Researcher: The target is a helix-turn-helix transcriptional regulator from Dolosigranulum pigrum.

Target sequence: MSVNKYIRCYRYLFSGNITLQTLADISHLSKYYISHSFKEEIGQSPIDYLNTQRIENAKILLESTNYSITEIARFTGFSSQSFFSQRFKEFIGQSPSHYRKQHVQSTSL

Starting minibinder: PSSVEIIEEEFLDVMKEAIKEFAEVVEDEERKELLKAMKAAAKEFKEEVKNTPKNPKGLLKIILDYAVKFQTIFNMIKQ

Co-folded model of the target and the binder:
């Protein structure tokens, strides 16, 4: 098996969609093991955990940069701004725009 | 080397290869700072793996954490 196959697979991790197959390839675990055992141990599915981490990165960018909401969605790996905004609101409790506005008010004291 | 050590080395190699590719083309100060952040993330990954019990599930969680961090920086440089 070529090391180049694994390098190309991991590179897609950085620039594309992360799938259950990608996680199986990286971890050398079966897809069934990943989907069931990860949730039991960590408390979320691997994909839900991934999206949680994406939202935490987006919070930092909202607080520390002037990138647009669309750009932040793209940088953090979301396929669309609308999906990003929905996930962000679900995890954080408010829209990305409202979060940014409230953070600027908090830090400008 | 154990299977956990192989997975760690393969993921670290991917991070290093991305850093090498960008190091050849980035010229402006903003992208240079992002490249420094990528290098720091690779170093942090190594330290976190060393400080975590070696099992495949623990390694997967760390890989997901750093894959997301790396993806964010990667996309910011690439734009």
């Amino acid at each position: 098996m070529s090391v180049n196959k694994y390098i190309r697979c991991y590179r897609y991790l950085f620039s594309g969609n992360i799938t259950l197959q990608t996680l199986a390839d990286i971890s050398h675990l079966s897809k069934y093991y990943i989907s069931h055992s990860f949730k039991e141990e960590i408390g979320q599915s691997p994909i839900d955990y991934l999206n949680t981490q994406r939202i935490e990165n987006a919070k930092i960018l909202l607080e520390s940069t002037n990138y647009s909401i669309t750009e932040i969605a793209r940088f953090t790996g979301f396929s669309s701004q609308s999906f990003f905004s929905q996930r962000f609101k679900e995890f954080i409790g408010q829209s990305p725009s409202h979060y940014r506005k409230q953070h600027v008010q908090s830090t400008s004291l | 080397p154990s299977s956990v050590e192989i997975i760690e080395e393969e993921f670290l190699d991917v991070m290093k290869e991305a850093i090498k590719e960008f190091a050849e083309v980035v010229e402006d100060e903003e992208r240079k700072e992002l490249l420094k952040a990528m290098k720091a993330a690779a170093k942090e990954f190594k330290e976190e793996v060393k400080n975590t019990p070696k099992n495949p599930k623990g390694l997967l969680k760390i890989i997901l954490d750093y894959a997301v961090k790396f993806q964010t920086i990667f996309n910011m440089i690439k734009q």

Modeller: All structures here are computer models, and the effects on binding are predicted from them rather than measured.

Researcher: The first round makes F11→L and F74→L in the binder. What happens?

Modeller: The modelled interaction gets weaker, so the starting design remains our reference, the best so far. Both phenylalanines rest against target F14, and F74 also meets target S15. L11 shifts to target Y10, while L74 finds no lasting partner. The smaller leucines probably cover F14 less well.

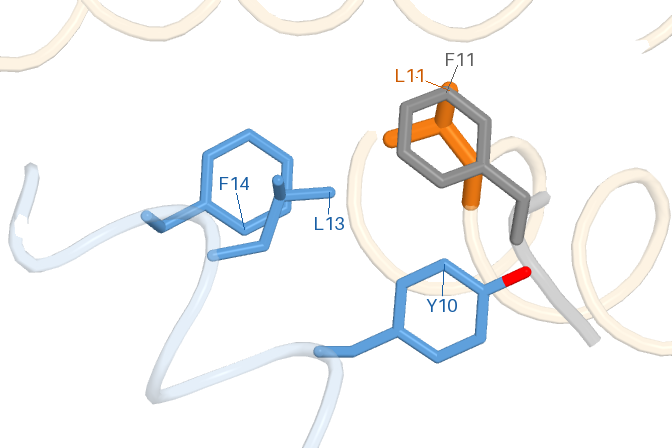
F11→L beside target Y10, L13 and F14, with the old side chain gray, the new one orange and target residues blue. Here and below, any dashes link polar atoms that lie close in one sampled model; the text follows the consensus of the predictions, so the two can differ.

Researcher: What about L60→F with F70→D?

Modeller: That pair is predicted to bind far worse. L60 sits against target S27, I34 and F38, and F70 against target F14. The variant cannot be placed reliably, so crowding at 60 and a charge beside an aromatic ring at 70 are only possible explanations.

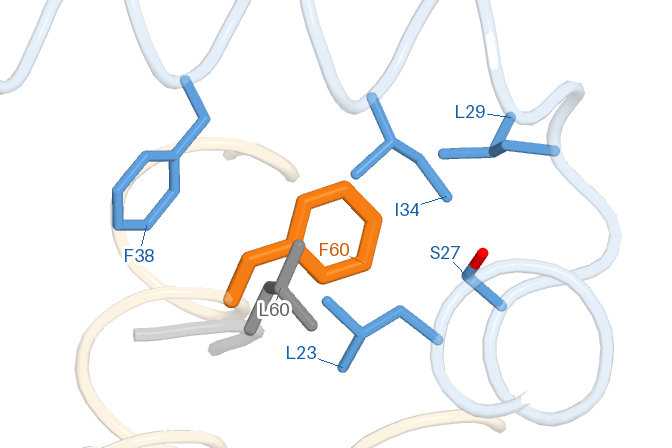
L60→F among target L23, S27, I34 and F38.

Researcher: And I7→L together with E30→D?

Modeller: They are predicted to be harmless, without benefit, and are not kept. In helix 1, residue 7 moves from target S27 and H28 to I26 and S27. In helix 2, the shorter aspartate loses the hydrogen bond to target Y67, suggesting that this bond matters little.

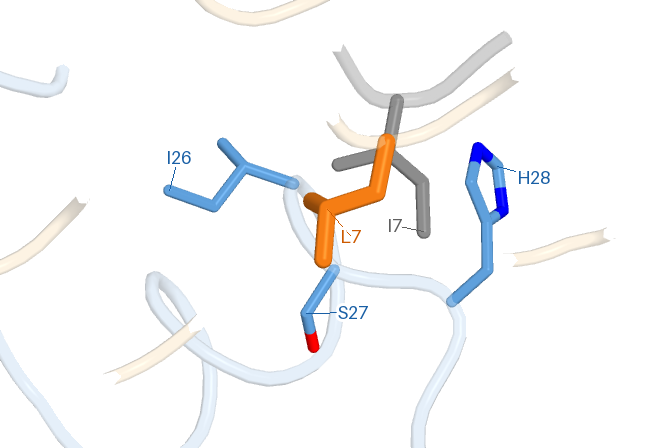
I7→L near target I26, S27 and H28.

Researcher: How do V14→S and Q71→E fare?

Modeller: Predicted binding is about the same, and the reference stays. V14 lies against target I7, Y10 and F14, whereas serine only grazes F14. Q71 hydrogen-bonds to the target backbone at L13, F14 and G16. Glutamate retains the G16 bond and turns a hydrogen bond with target R54 into a salt bridge, which may offset the losses.

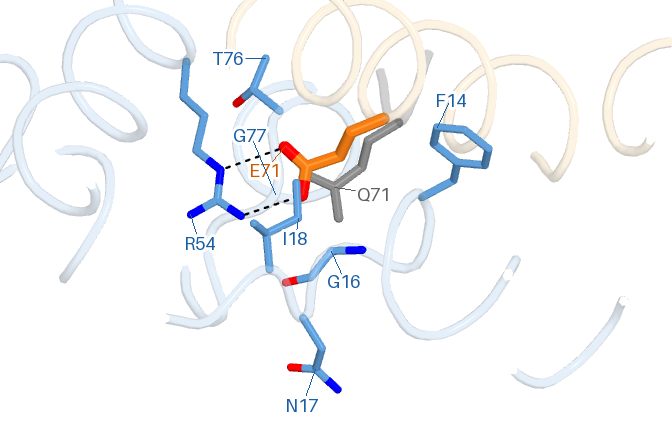
Q71→E with target F14, G16 and R54.

Researcher: What comes of T72→P and N75→H, both in helix 3?

Modeller: The variant underperforms badly in silico. In the reference, T72 hydrogen-bonds to target N57, and N75 to the backbone of target R74 and F75. No trustworthy arrangement emerges for the variant. Proline lacks the amide hydrogen a helix relies on and may distort this one, but histidine could share the blame.

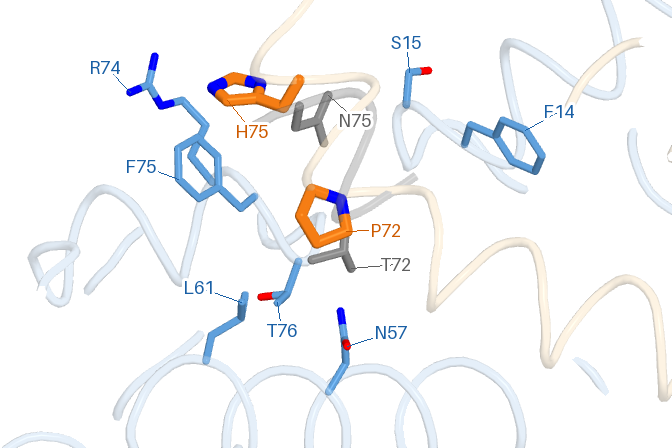
T72→P and N75→H near target N57, R74 and F75.

Researcher: What does D65→H do alone?

Modeller: The modelled interaction gets stronger, and this becomes the reference. In helix 3, aspartate touches and hydrogen-bonds to target Y49, while histidine bonds to target Q53 instead. Binder K61 also loses its hydrogen bond to Y49. The new partner may offer better geometry, or removing the negative charge may help.

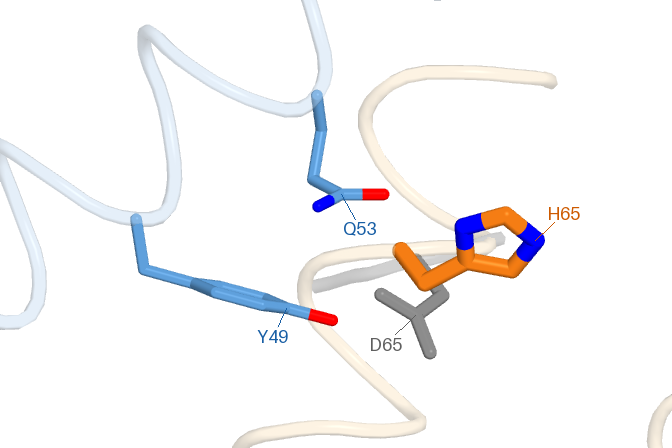
D65→H beside target Y49 and Q53.

Researcher: With H65 in place, what about E10→T and L64→W?

Modeller: Together they are predicted to be harmful. Residue 10 makes only glancing contact either way. L64 nestles among target L23, F38 and Y49, and tryptophan additionally reaches I18, P46 and L50. However, binder F11 loses its contact with target F14, and Q71 its bond to that residue's backbone. The bulky ring may unsettle the surrounding fit.

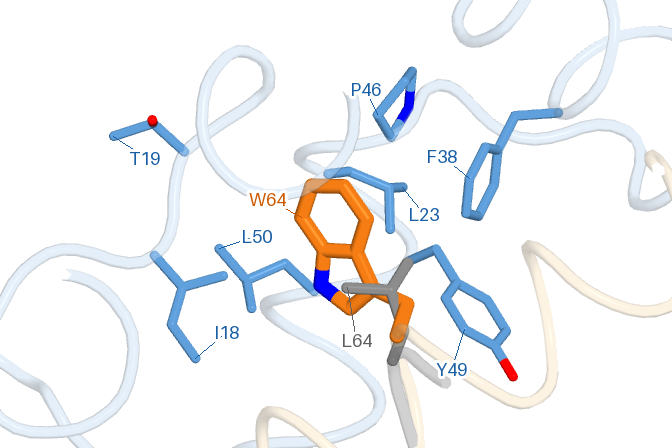
L64→W among target I18, L23, F38, P46, Y49 and L50.

Researcher: Suppose the mutations are E10→S and T72→Q.

Modeller: That design is predicted to bind much worse. S10 remains at the fringe. Q72 still touches target F75 but lacks threonine's hydrogen bond to target N57, and nearby binder M76 parts from target L61. The longer side chain may fit poorly here, although its effect is not isolated.

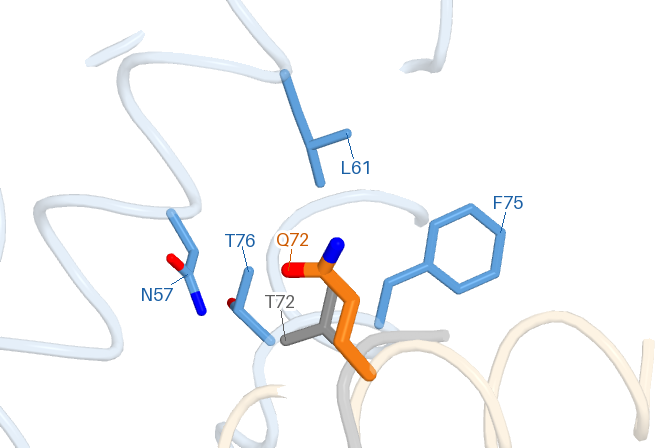
T72→Q near target N57, L61 and F75.

Researcher: What follows from Q71→L with M76→N?

Modeller: The modelled interaction gets far weaker. Reference Q71 bonds to the backbone of target F14 and G16, which a leucine side chain cannot do. M76 lies against target L61, Y67 and F75, a greasy patch ill suited to asparagine. Either mismatch could matter, but the variant's placement is too uncertain to tell.

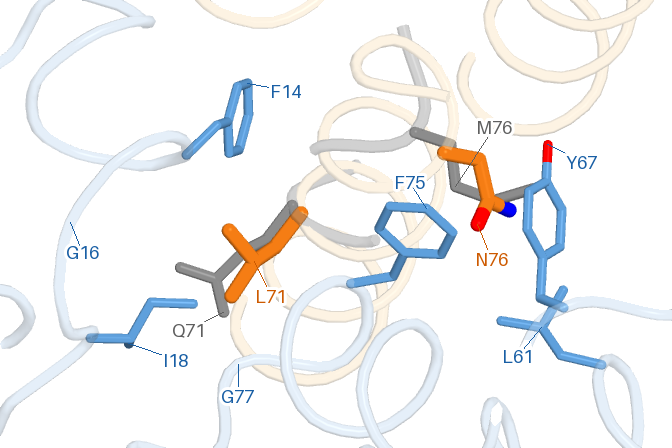
Q71→L and M76→N overlaid on the reference pose, with target F14, G16, L61, Y67 and F75.

Researcher: And I7→H paired with Q71→R?

Modeller: This pair underperforms in silico. Residue 7 leaves target S27 for Y6 and Y10, while binder A18 and E21 lose hold of Y10. R71 preserves the bonds to the target backbone but brings a positive charge close to target R54. Both that repulsion and the rearranged helix 1 contacts are plausible causes.

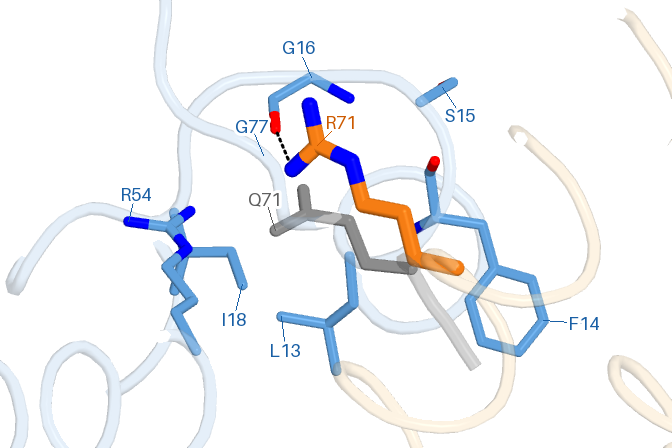
Q71→R beside target F14, G16 and R54.

Researcher: The next round combines T72→P and M76→I. How does it go?

Modeller: It is predicted to be very harmful. P72 touches target N57 and L61 without threonine's hydrogen bond, and I76 keeps target Y67 and F75 but no longer reaches L61. Every replacement of T72 has accompanied a large setback, which suggests threonine suits this spot, though each came with another mutation.

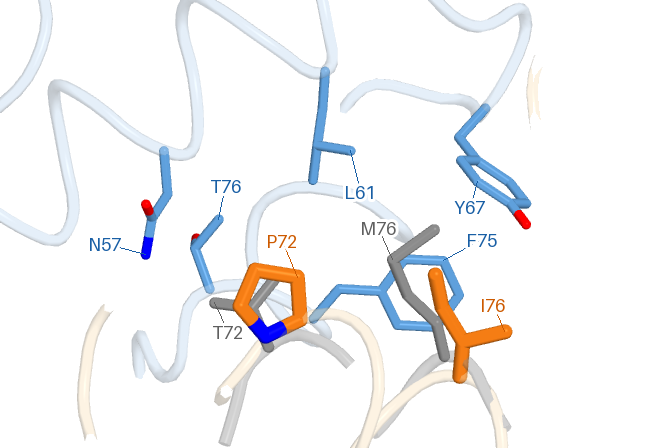
T72→P and M76→I with target N57, L61, Y67 and F75.

Researcher: What about E30→Q and K57→L?

Modeller: The design is predicted to bind better, and both mutations join H65 in the reference. Q30 keeps the hydrogen bond to target Y67. Early in helix 3, L57 gives up lysine's salt bridge with target E41, still touches S37 and E41, and adds Y33 and F38. Covering those rings plausibly outweighs the lost charge pair, though Q30 may contribute.

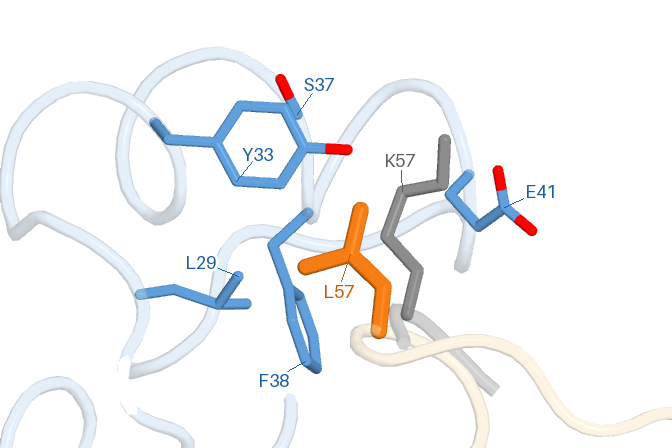
K57→L among target Y33, S37, F38 and E41.

Researcher: From there, what do F11→L and Q79→L do?

Modeller: They weaken the modelled interaction. F11 leans on target L13 and F14, whereas leucine merely brushes L13. At the binder's tip, L79 keeps target F75 and adds R74. Both variants carrying L11 fall behind, hinting that the aromatic ring is useful.

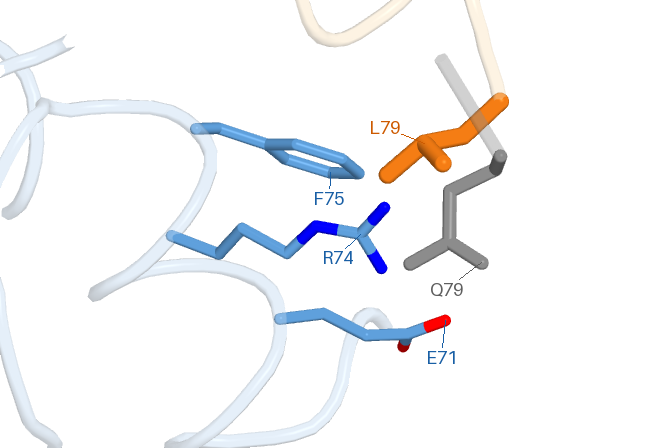
Q79→L near target R74 and F75.

Researcher: How about E21→L with L57→M?

Modeller: They perform about as well as the reference in silico and are not carried forward. L21 loses glutamate's hydrogen bond to target Y10 and hardly reaches it. M57 retains leucine's partners and adds target I34. Methionine seems an acceptable hydrophobic substitute, although opposing effects could be cancelling.

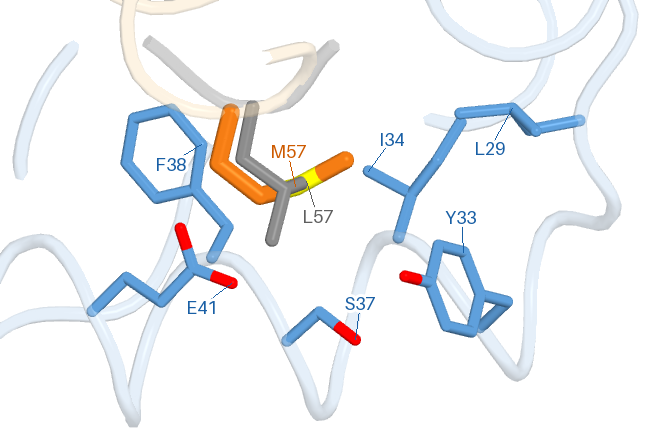
L57→M among target Y33, I34, S37, F38 and E41.

Researcher: What is the effect of L60→H by itself?

Modeller: It is predicted to bind far worse. Leucine sits among target L23, S27, I34 and F38. Histidine gains a hydrogen bond to S27 but loses L23, and binder L57 slips off target Y33. The likely lesson is that a hydrogen bond does not repay placing a polar ring in this largely hydrophobic pocket.

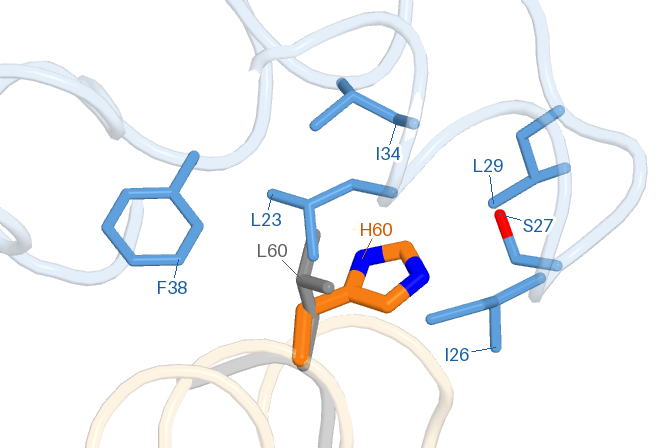
L60→H with target L23, S27, I34 and F38.

Researcher: And E21→P plus L57→N?

Modeller: The combination is predicted to be harmful. P21 loses target Y10 and may disturb helix 1. N57 hydrogen-bonds to target S37 and E41 but gives up Y33. Those bonds compete with water and may be worth less than leucine's nonpolar contact, though the proline clouds that reading.

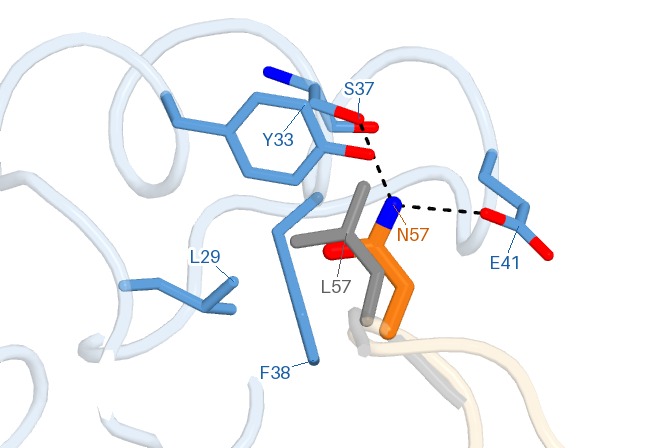
L57→N near target Y33, S37, F38 and E41.

Researcher: What happens with A67→L and V68→S?

Modeller: This pair outperforms the reference in silico and is kept. In mid-helix 3, alanine touches only target L13, while leucine spans L13, F14 and I18. S68 gives up valine's contacts with target L50 and R54, stays against Q53 and hydrogen-bonds to N57. Binder Q71 also regains its bond to target R54. Fuller hydrophobic packing and better polar pairing may both contribute.

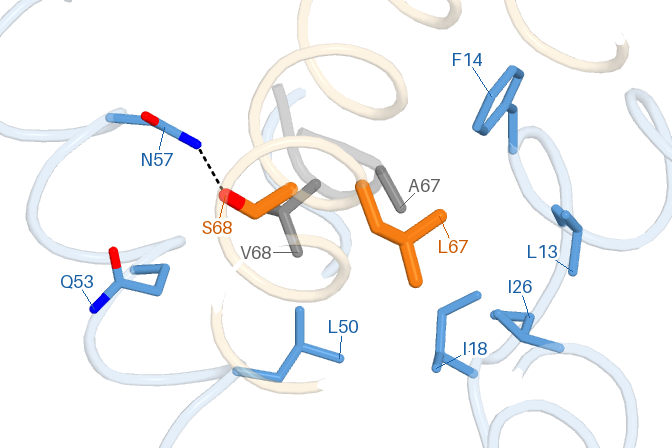
A67→L and V68→S with target L13, F14, I18, Q53 and N57.

Researcher: Which design comes out best overall?

Modeller: That last one, carrying E30→Q, K57→L, D65→H, A67→L and V68→S. It is predicted to bind far better than the start, with a confidently modelled interface.

Final sequence: PSSVEIIEEEFLDVMKEAIKEFAEVVEDEQRKELLKAMKAAAKEFKEEVKNTPKNPLGLLKIILHYLSKFQTIFNMIKQ

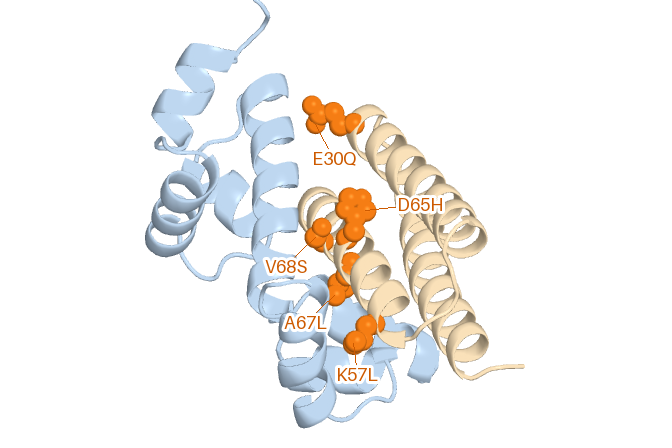
The whole final complex, with the target pale blue, the binder pale orange and side chains that differ from the start as orange spheres.

Researcher: So what does this target want from a binder?

Modeller: The predictions favor an interface carried mainly by helix 3, with leucines at 57, 60 and 64 around target F38, another at 67 against target L13, F14 and I18, and methionine at 76 near target L61, Y67 and F75. They also favor keeping phenylalanines at 11, 70 and 74 around target L13 and F14.

Polar side chains look best where they have partners: binder H65 with target Q53, S68 with target N57, and Q71 and N75 with the target backbone. Threonine remains the preferred residue at 72, beside target F75.

The predictions argue against histidine at 60 and, less certainly because those mutations come in pairs, against bulky rings at 60 or 64, a positive charge at 71, polar replacements at 57, 70 or 76, and proline within the contacting helices.